# Substitutions in a nanobody against ribonuclease P protein

The nanobody covered a mostly helical surface of the ribonuclease P protein component from Acidobacteriota, where hydrophobic side chains lie among polar and charged ones.

Target sequence: MRRRADFQRVYREGRKAVGRFVVVFAQTGEIGVRIGITASRRIGGAVVRNRARRRIRALVRQMEGTLANLHGEVVVNVRRGCAEAPWDLLVRDFAECLAKAVGRRGSPGG

Starting nanobody: QVQLVESGGGLVQAGGSLRLSCAASGSISNIPNVGWYRQAPGKQRELVAAILLDRPANYADSVKGRFTLSRDNAKNTVYLQMNSLKPEDTAVYYCNVFRNRNYWGQGTQVTVSS

In silico complex, binder last:
């Protein structure tokens, strides 16, 4: 799910949770799980963006079991500060955003 | 730094119930993810149930309605109540905690006879 068209669908149709260091978009799908990570140039230069992506990939890998059970699409948009955030704060921020974005019963209108 | 000890496994007839416990060496409140996995002979390890922070528990489709994940933060313990057990639930069950990395218990065997 690194293609721009796939990201646009999740952005428009998925649930969104805004955190301190990330924004998480999630939409349930039919088969498997697909995870995208984006970092706009506004958060910093290439080194900063690559470090932020690497840190989020590590979190995704550590939570692979829960994410695999999602059966859908997740896009993580990196915010300013993600590359430098203390690891424990980044972990908490990501988990909170993920929980909000994948919670179907807690979606808008509920 | 987190040690996990599972207990409560055993042999049970189909339709029976078991309650698994996982004692943690430290606080499990505000932990990003706590839950249970299982691995049957010849199969890959799979998620059974997990609690993401303070959200309601999430369950694998194969166990929804039969298993209930809960926790007691005062005792630093996670529970898996398993009802209406089937032979296909036979597996080693592992407690898992993700704090800043994944921690795993040694597992407890659950065997469901027909």
């Amino acid at each position: 799910m690194r293609r721009r068209a796939d990201f646009q669908r999740v952005y428009r149709e998925g649930r969104k949770a805004v955190g301190r260091f990330v924004v998480v978009f999630a939409q349930t799908g039919e088969i498997g799980v697909r995870i995208g990570i984006t970092a706009s140039r506004r958060i910093g230069g290439a080194v900063v963006r690559n470090r932020a992506r690497r840190r989020i990939r590590a979190l995704v890998r550590q939570m692979e079991g829960t994410l695999a059970n999602l059966h859908g699409e997740v896009v993580v948009n990196v915010r300013r500060g993600c590359a430098e955030a203390p690891w424990d704060l980044l972990v908490r921020d990501f988990a909170e955003c993920l929980a909000k974005a994948v919670g179907r019963r807690g979606s808008p209108g509920g | 730094q987190v040690q996990l000890v599972e207990s409560g496994g055993g042999l049970v007839q189909a339709g029976g119930s078991l309650r698994l416990s996982c004692a943690a060496s430290g606080s499990i409140s505000n932990i990003p993810n706590v839950g249970w996995y299982r691995q049957a002979p010849g199969k890959q390890r799979e998620l059974v149930a997990a609690i993401l922070l303070d959200r309601p528990a999430n369950y694998a489709d194969s166990v929804k309605g039969r298993f209930t994940l809960s926790r007691d933060n005062a005792k630093n313990t996670v529970y898996l109540q398993m009802n209406s057990l089937k032979p296909e639930d036979t597996a080693v069950y592992y407690c898992n905690v993700f704090r800043n990395r994944n921690y795993w218990g040694q597992g407890t065997q659950v065997t469901v006879s027909s």

Every structure here was computed, and every statement about binding comes from a prediction rather than a measurement. Numbering runs sequentially along each chain, not by an antibody scheme. All substitutions were made in the nanobody, each trial starting from, and being compared with, the best design so far.

## Trial 1

Alanine 50 to serine and arginine 55 to leucine, both in CDR2, increased predicted affinity and were kept. Ala50 had only grazed the target's Thr66, whereas serine's hydroxyl hydrogen-bonded to it. Leu55 lay against the target's Ala99, as arginine had, and the binder's Pro32 lost touch with target Val91. The new bond may explain the gain, but neither substitution was tested alone.

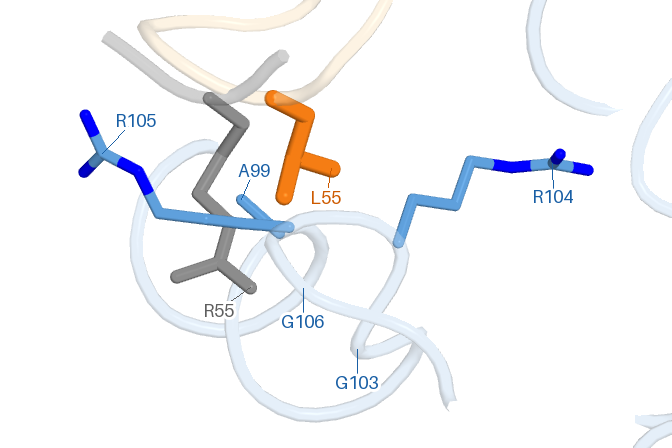
Arginine 55 to leucine near target Ala99 and Gly103, with the old side chain gray, the new one orange and target residues blue. In every panel, a dashed line is a polar contact in that particular model; the text goes by what most predictions agree on, which may be fewer bonds.

## Trial 2

Predicted affinity decreased sharply with leucine 53 to glutamine in CDR2 and phenylalanine 98 to histidine in CDR3. Histidine hydrogen-bonded to the target's Gln62 but gave up phenylalanine's contacts with Leu59 and Val91. Gln53 no longer reached target Glu96, and CDR1 lost its hydrogen bonds to the target's Arg92 and Thr66. Polar groups probably served these hydrophobic positions poorly.

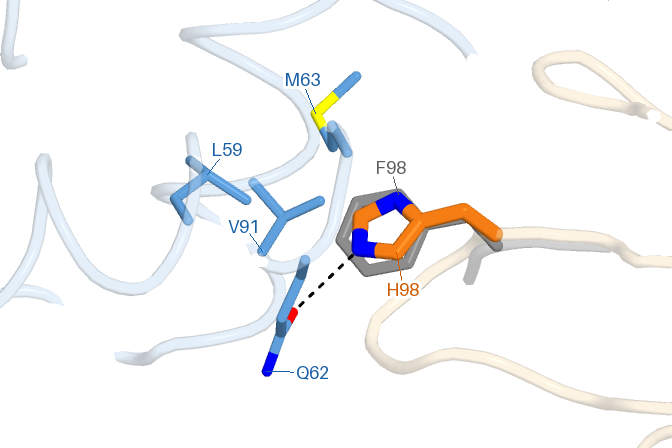
Phenylalanine 98 to histidine beside target Leu59, Gln62, Met63 and Val91.

## Trial 3

Tyrosine 59 to phenylalanine in CDR2 decreased predicted affinity. Both rings merely brushed the target's Asn69, so the contacts did not explain why removing the hydroxyl mattered.

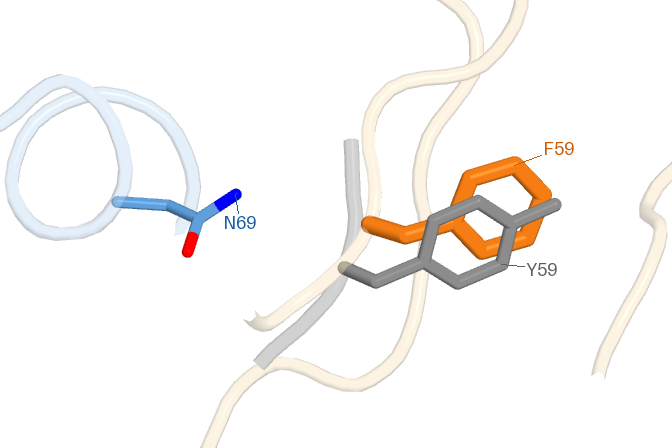
Tyrosine 59 to phenylalanine near target Asn69.

## Trial 4

Leucine 52 to tyrosine and aspartate 54 to tryptophan, both in CDR2, brought a large decrease in predicted affinity, and the complex could not be modelled reliably. Leu52 had rested on the target's Leu98 and Ala99, while Asp54 had no consistent partner. One or both rings may have been too bulky.

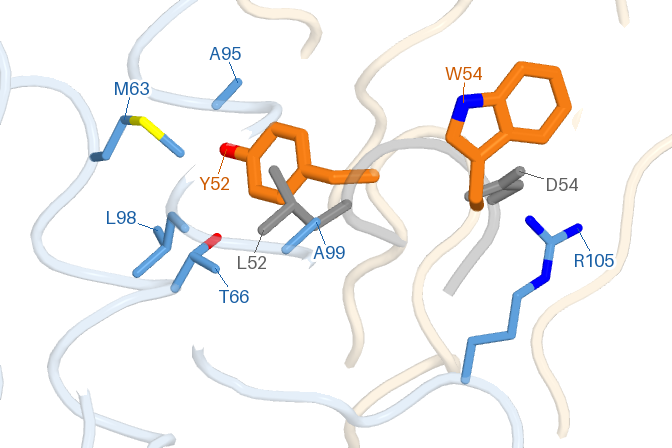
Leucine 52 to tyrosine and aspartate 54 to tryptophan, overlaid on the earlier pose near target Leu98, Ala99 and Arg105.

## Trial 5

With leucine 55 to valine and arginine 101 to glutamine, predicted affinity was essentially unchanged. The smaller valine still covered the target's Ala99, and position 101 in CDR3 stayed at the fringe of target Gln62. The binder's Asn58 gained a hydrogen bond to the backbone of target Thr66, without net benefit. The trial 1 design stayed in place.

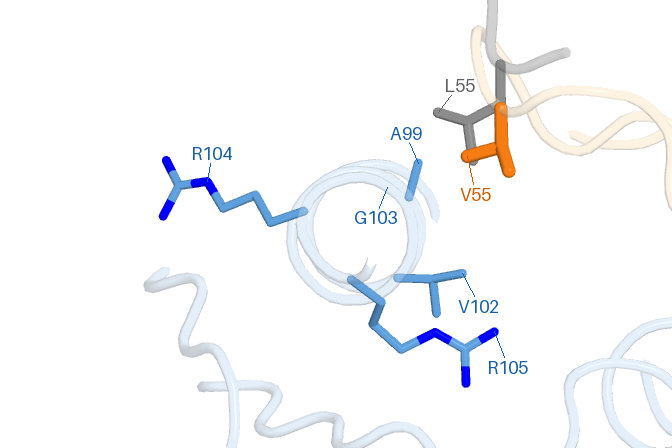
Leucine 55 to valine beside target Ala99 and Val102.

## Trial 6

Phenylalanine 98 to isoleucine, on its own, decreased predicted affinity. Isoleucine kept the target's Gln62 and Met63 but, like histidine, missed Leu59 and Val91. Hydrophobicity alone was apparently insufficient, and the breadth of the phenyl ring seemed necessary to span this patch.

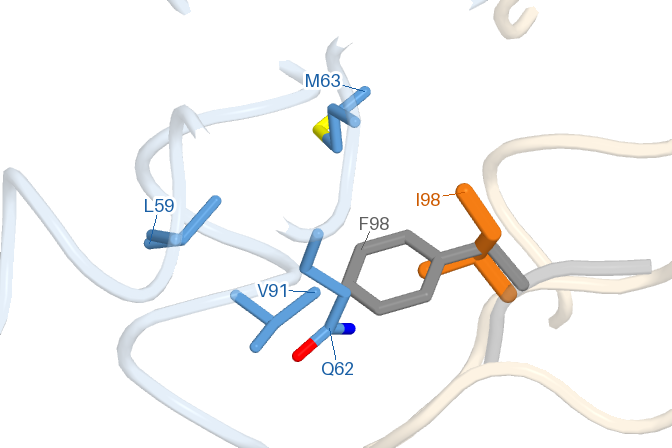
Phenylalanine 98 to isoleucine among target Leu59, Gln62, Met63 and Val91.

## Trial 7

Predicted affinity increased with asparagine 58 to leucine in CDR2, making this the best design so far. Asparagine had only skimmed the target's Thr66 and Asn69, while leucine settled against Leu70. Shielding the two leucines from water plausibly supplied the gain, although the binder's Asn100 also picked up a hydrogen bond to target Asp88.

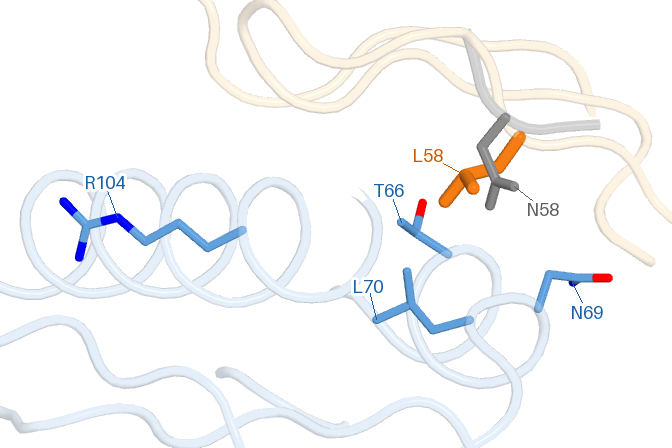
Asparagine 58 to leucine near target Thr66, Asn69 and Leu70.

## Trial 8

Proline 32 to valine in CDR1, with leucine 55 to arginine, increased predicted affinity, and both were carried forward. Valine took over proline's contact with the target's Ala95. The restored Arg55 lay along target Ala99 and Val102, as leucine had, and added a hydrogen bond to the Gly103 backbone. Elsewhere, hydrogen bonds to the target's Arg92 and Asp88 disappeared. Either substitution could have driven the improvement.

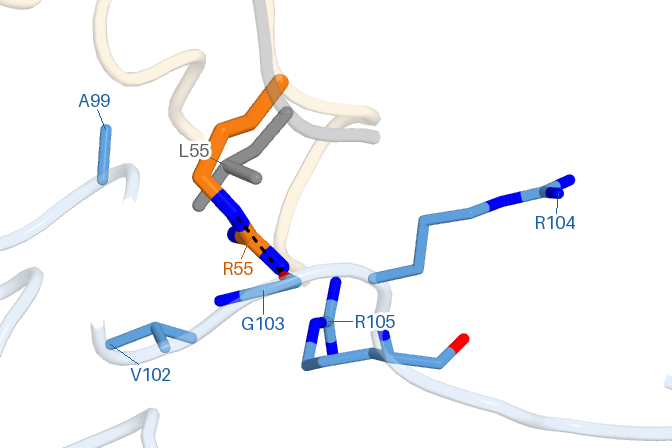
Leucine 55 to arginine beside target Ala99, Val102 and Gly103.

## Trial 9

Asparagine 33 to tyrosine in CDR1 and leucine 58 to tyrosine together decreased predicted affinity. Asn33 had touched the target's Met63 and hydrogen-bonded to Thr66, but tyrosine only leaned on Thr66. Tyr58 kept target Asn69 while losing Thr66 and Leu70. The binder's Ser50 also lost its hydrogen bond, suggesting that the rings disturbed the fit around the threonine.

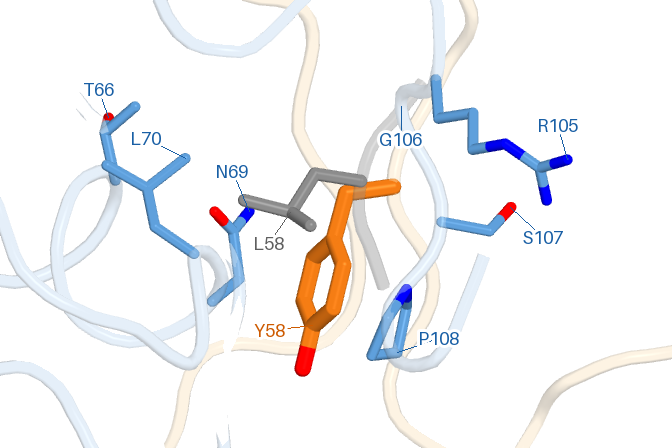
Leucine 58 to tyrosine near target Thr66, Asn69 and Leu70.

## Trial 10

Tyrosine 59 to phenylalanine, tried again, left predicted affinity about level and was not kept. Contact with the target's Asn69 remained marginal for both rings. The earlier penalty may have depended on the surrounding sequence.

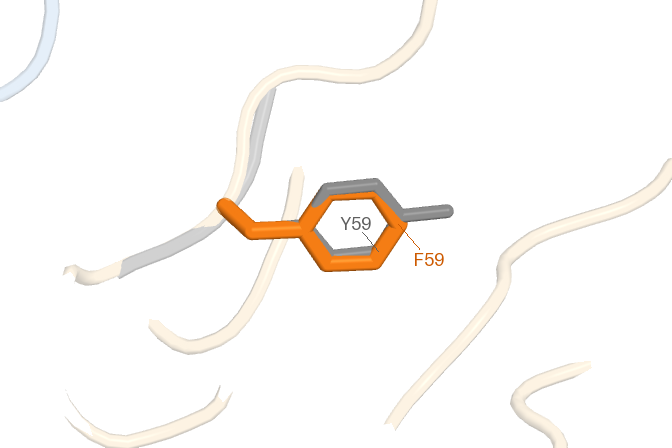
Tyrosine 59 to phenylalanine, with no target residue close enough to be drawn.

## Trial 11

Arginine 55 to methionine made no appreciable difference to predicted affinity, so arginine stayed. Methionine preserved the packing against the target's Ala99 and Val102 but lacked the bond to Gly103, and the binder's Asn33 slipped off target Met63. Arginine's charge and hydrogen bond thus looked dispensable, with its hydrocarbon stem perhaps the useful part.

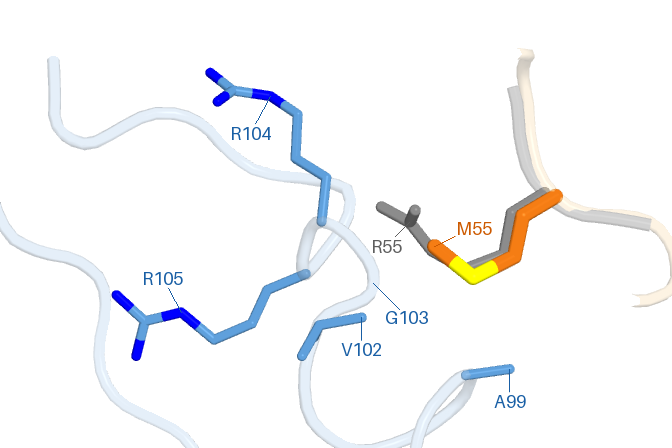
Arginine 55 to methionine beside target Ala99, Val102 and Gly103.

## Trial 12

A steep decrease in predicted affinity followed serine 50 to phenylalanine and arginine 101 to proline, and no trustworthy binding pose emerged. Ser50 had hydrogen-bonded to the target's Thr66, while Arg101 hardly met Gln62. The ring may have crowded the threonine, or proline may have distorted CDR3.

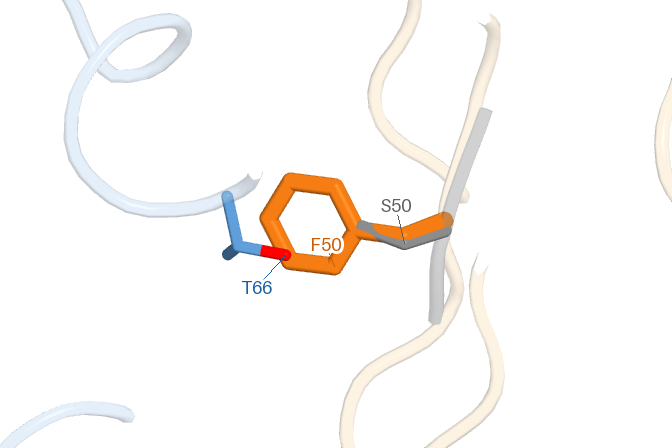
Serine 50 to phenylalanine, overlaid on the earlier pose beside target Thr66.

## Trial 13

Asparagine 33 to tyrosine, paired with asparagine 102 to glutamine in CDR3, decreased predicted affinity. Tyr33 still touched the target's Met63 but exchanged the hydrogen bond with Thr66 for one with the Gln62 backbone. Gln102 retained asparagine's bond to that same backbone. The contacts pointed toward position 33, though they could not clear the glutamine.

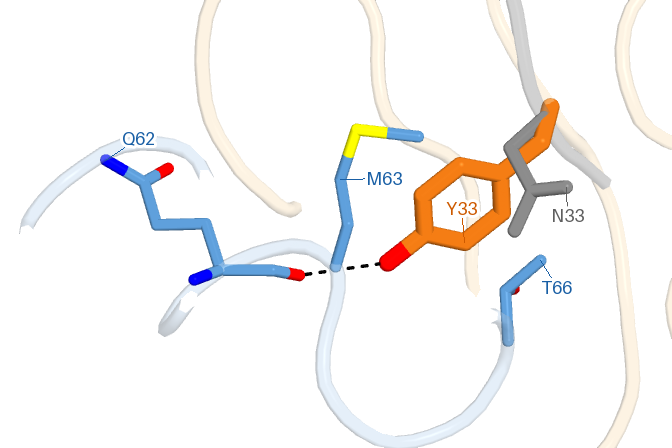
Asparagine 33 to tyrosine near target Gln62, Met63 and Thr66.

## Trial 14

Predicted affinity decreased with arginine 101 to tryptophan and asparagine 102 to arginine. Tryptophan remained as peripheral to the target's Gln62 as its predecessor, while Arg102 kept the backbone bond and added packing against that residue. The binder's Asn33, however, lost its bond to target Thr66, possibly because the bulkier CDR3 shifted the fit.

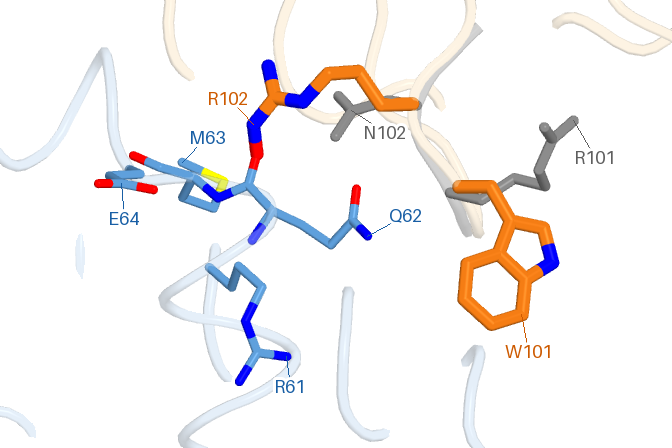
Arginine 101 to tryptophan and asparagine 102 to arginine near target Arg61, Gln62 and Glu64.

## Trial 15

Asparagine 30 to aspartate in CDR1 and leucine 58 to aspartate left predicted affinity roughly where it was, and neither was adopted. Asp30 turned a faint contact with the target's Arg92 into a salt bridge. Asp58 abandoned target Thr66, Asn69 and Leu70 for a hydrogen bond to Ser107, and the binder's Ser50 lost its bond to Thr66. Gains and losses may have cancelled.

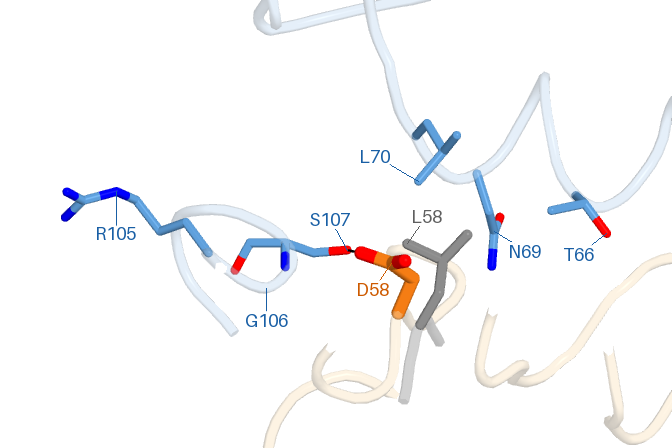
Leucine 58 to aspartate near target Thr66, Leu70 and Ser107.

## Trial 16

Predicted affinity held steady with asparagine 30 to serine, which was not kept. Both small polar side chains scarcely reached the target's Arg92, so there was probably little to lose.

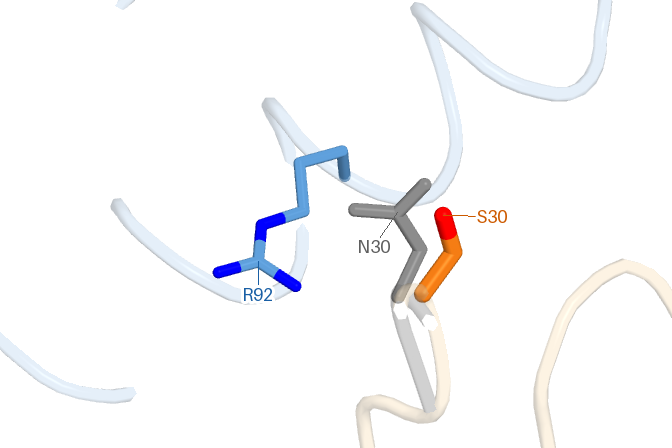
Asparagine 30 to serine near target Arg92.

## Trial 17

Serine 50 to tyrosine and leucine 58 to tyrosine decreased predicted affinity. Tyr50 pressed against the target's Thr66 in place of serine's hydrogen bond. Tyr58 hydrogen-bonded to target Asn69 but again lost Leu70. The binder's Leu47 also left target Gly65, consistent with too much bulk against this helix.

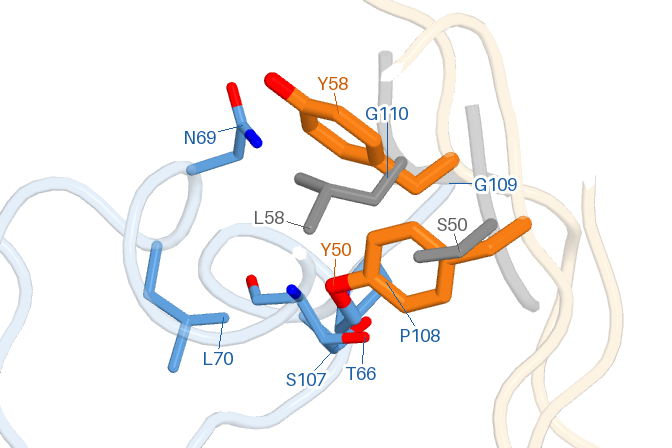
Serine 50 and leucine 58, each to tyrosine, near target Thr66, Asn69 and Leu70.

## What the target wants from a binder

The trial 8 design was the best overall, with a confidently modelled interface and a large increase in predicted affinity over the start. It carried Val32, Ser50 and Leu58, with position 55 back at arginine.

Final nanobody: QVQLVESGGGLVQAGGSLRLSCAASGSISNIVNVGWYRQAPGKQRELVASILLDRPALYADSVKGRFTLSRDNAKNTVYLQMNSLKPEDTAVYYCNVFRNRNYWGQGTQVTVSS

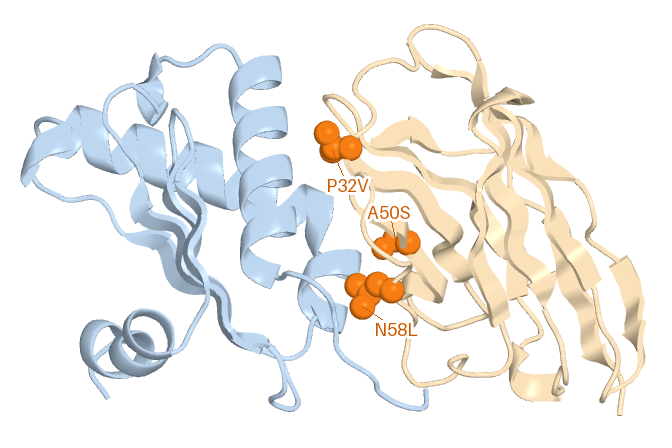
The whole final complex, with the target pale blue, the binder pale orange and side chains that differ from the start as orange spheres.

The predictions favored hydrophobic side chains of matching shape. The clearest cases were the binder's Phe98, spanning the target's Leu59, Gln62, Met63 and Val91, and its Leu58, reaching target Leu70. The binder's Val32, Leu52 and Leu53 covered the target helix from Ala95 to Ala99, while framework Tyr37 and Leu47 lay over target Gly65.

Around the target's Thr66, small hydrogen-bonding residues were preferred, namely the binder's Asn33 and Ser50. In CDR3, Asn100 and Asn102 supplied hydrogen bonds to target Trp87 and Gln62. Binder position 55 accepted several side chains able to lie on target Ala99, and position 30 was also tolerant.

The predictions argued against replacing the binder's Phe98 with something smaller or more polar, and against aromatic rings at positions 33, 50, 52 and 58, although those rings were only tried in paired substitutions. An added hydrogen bond or salt bridge did not reliably increase predicted affinity when existing packing was given up with it.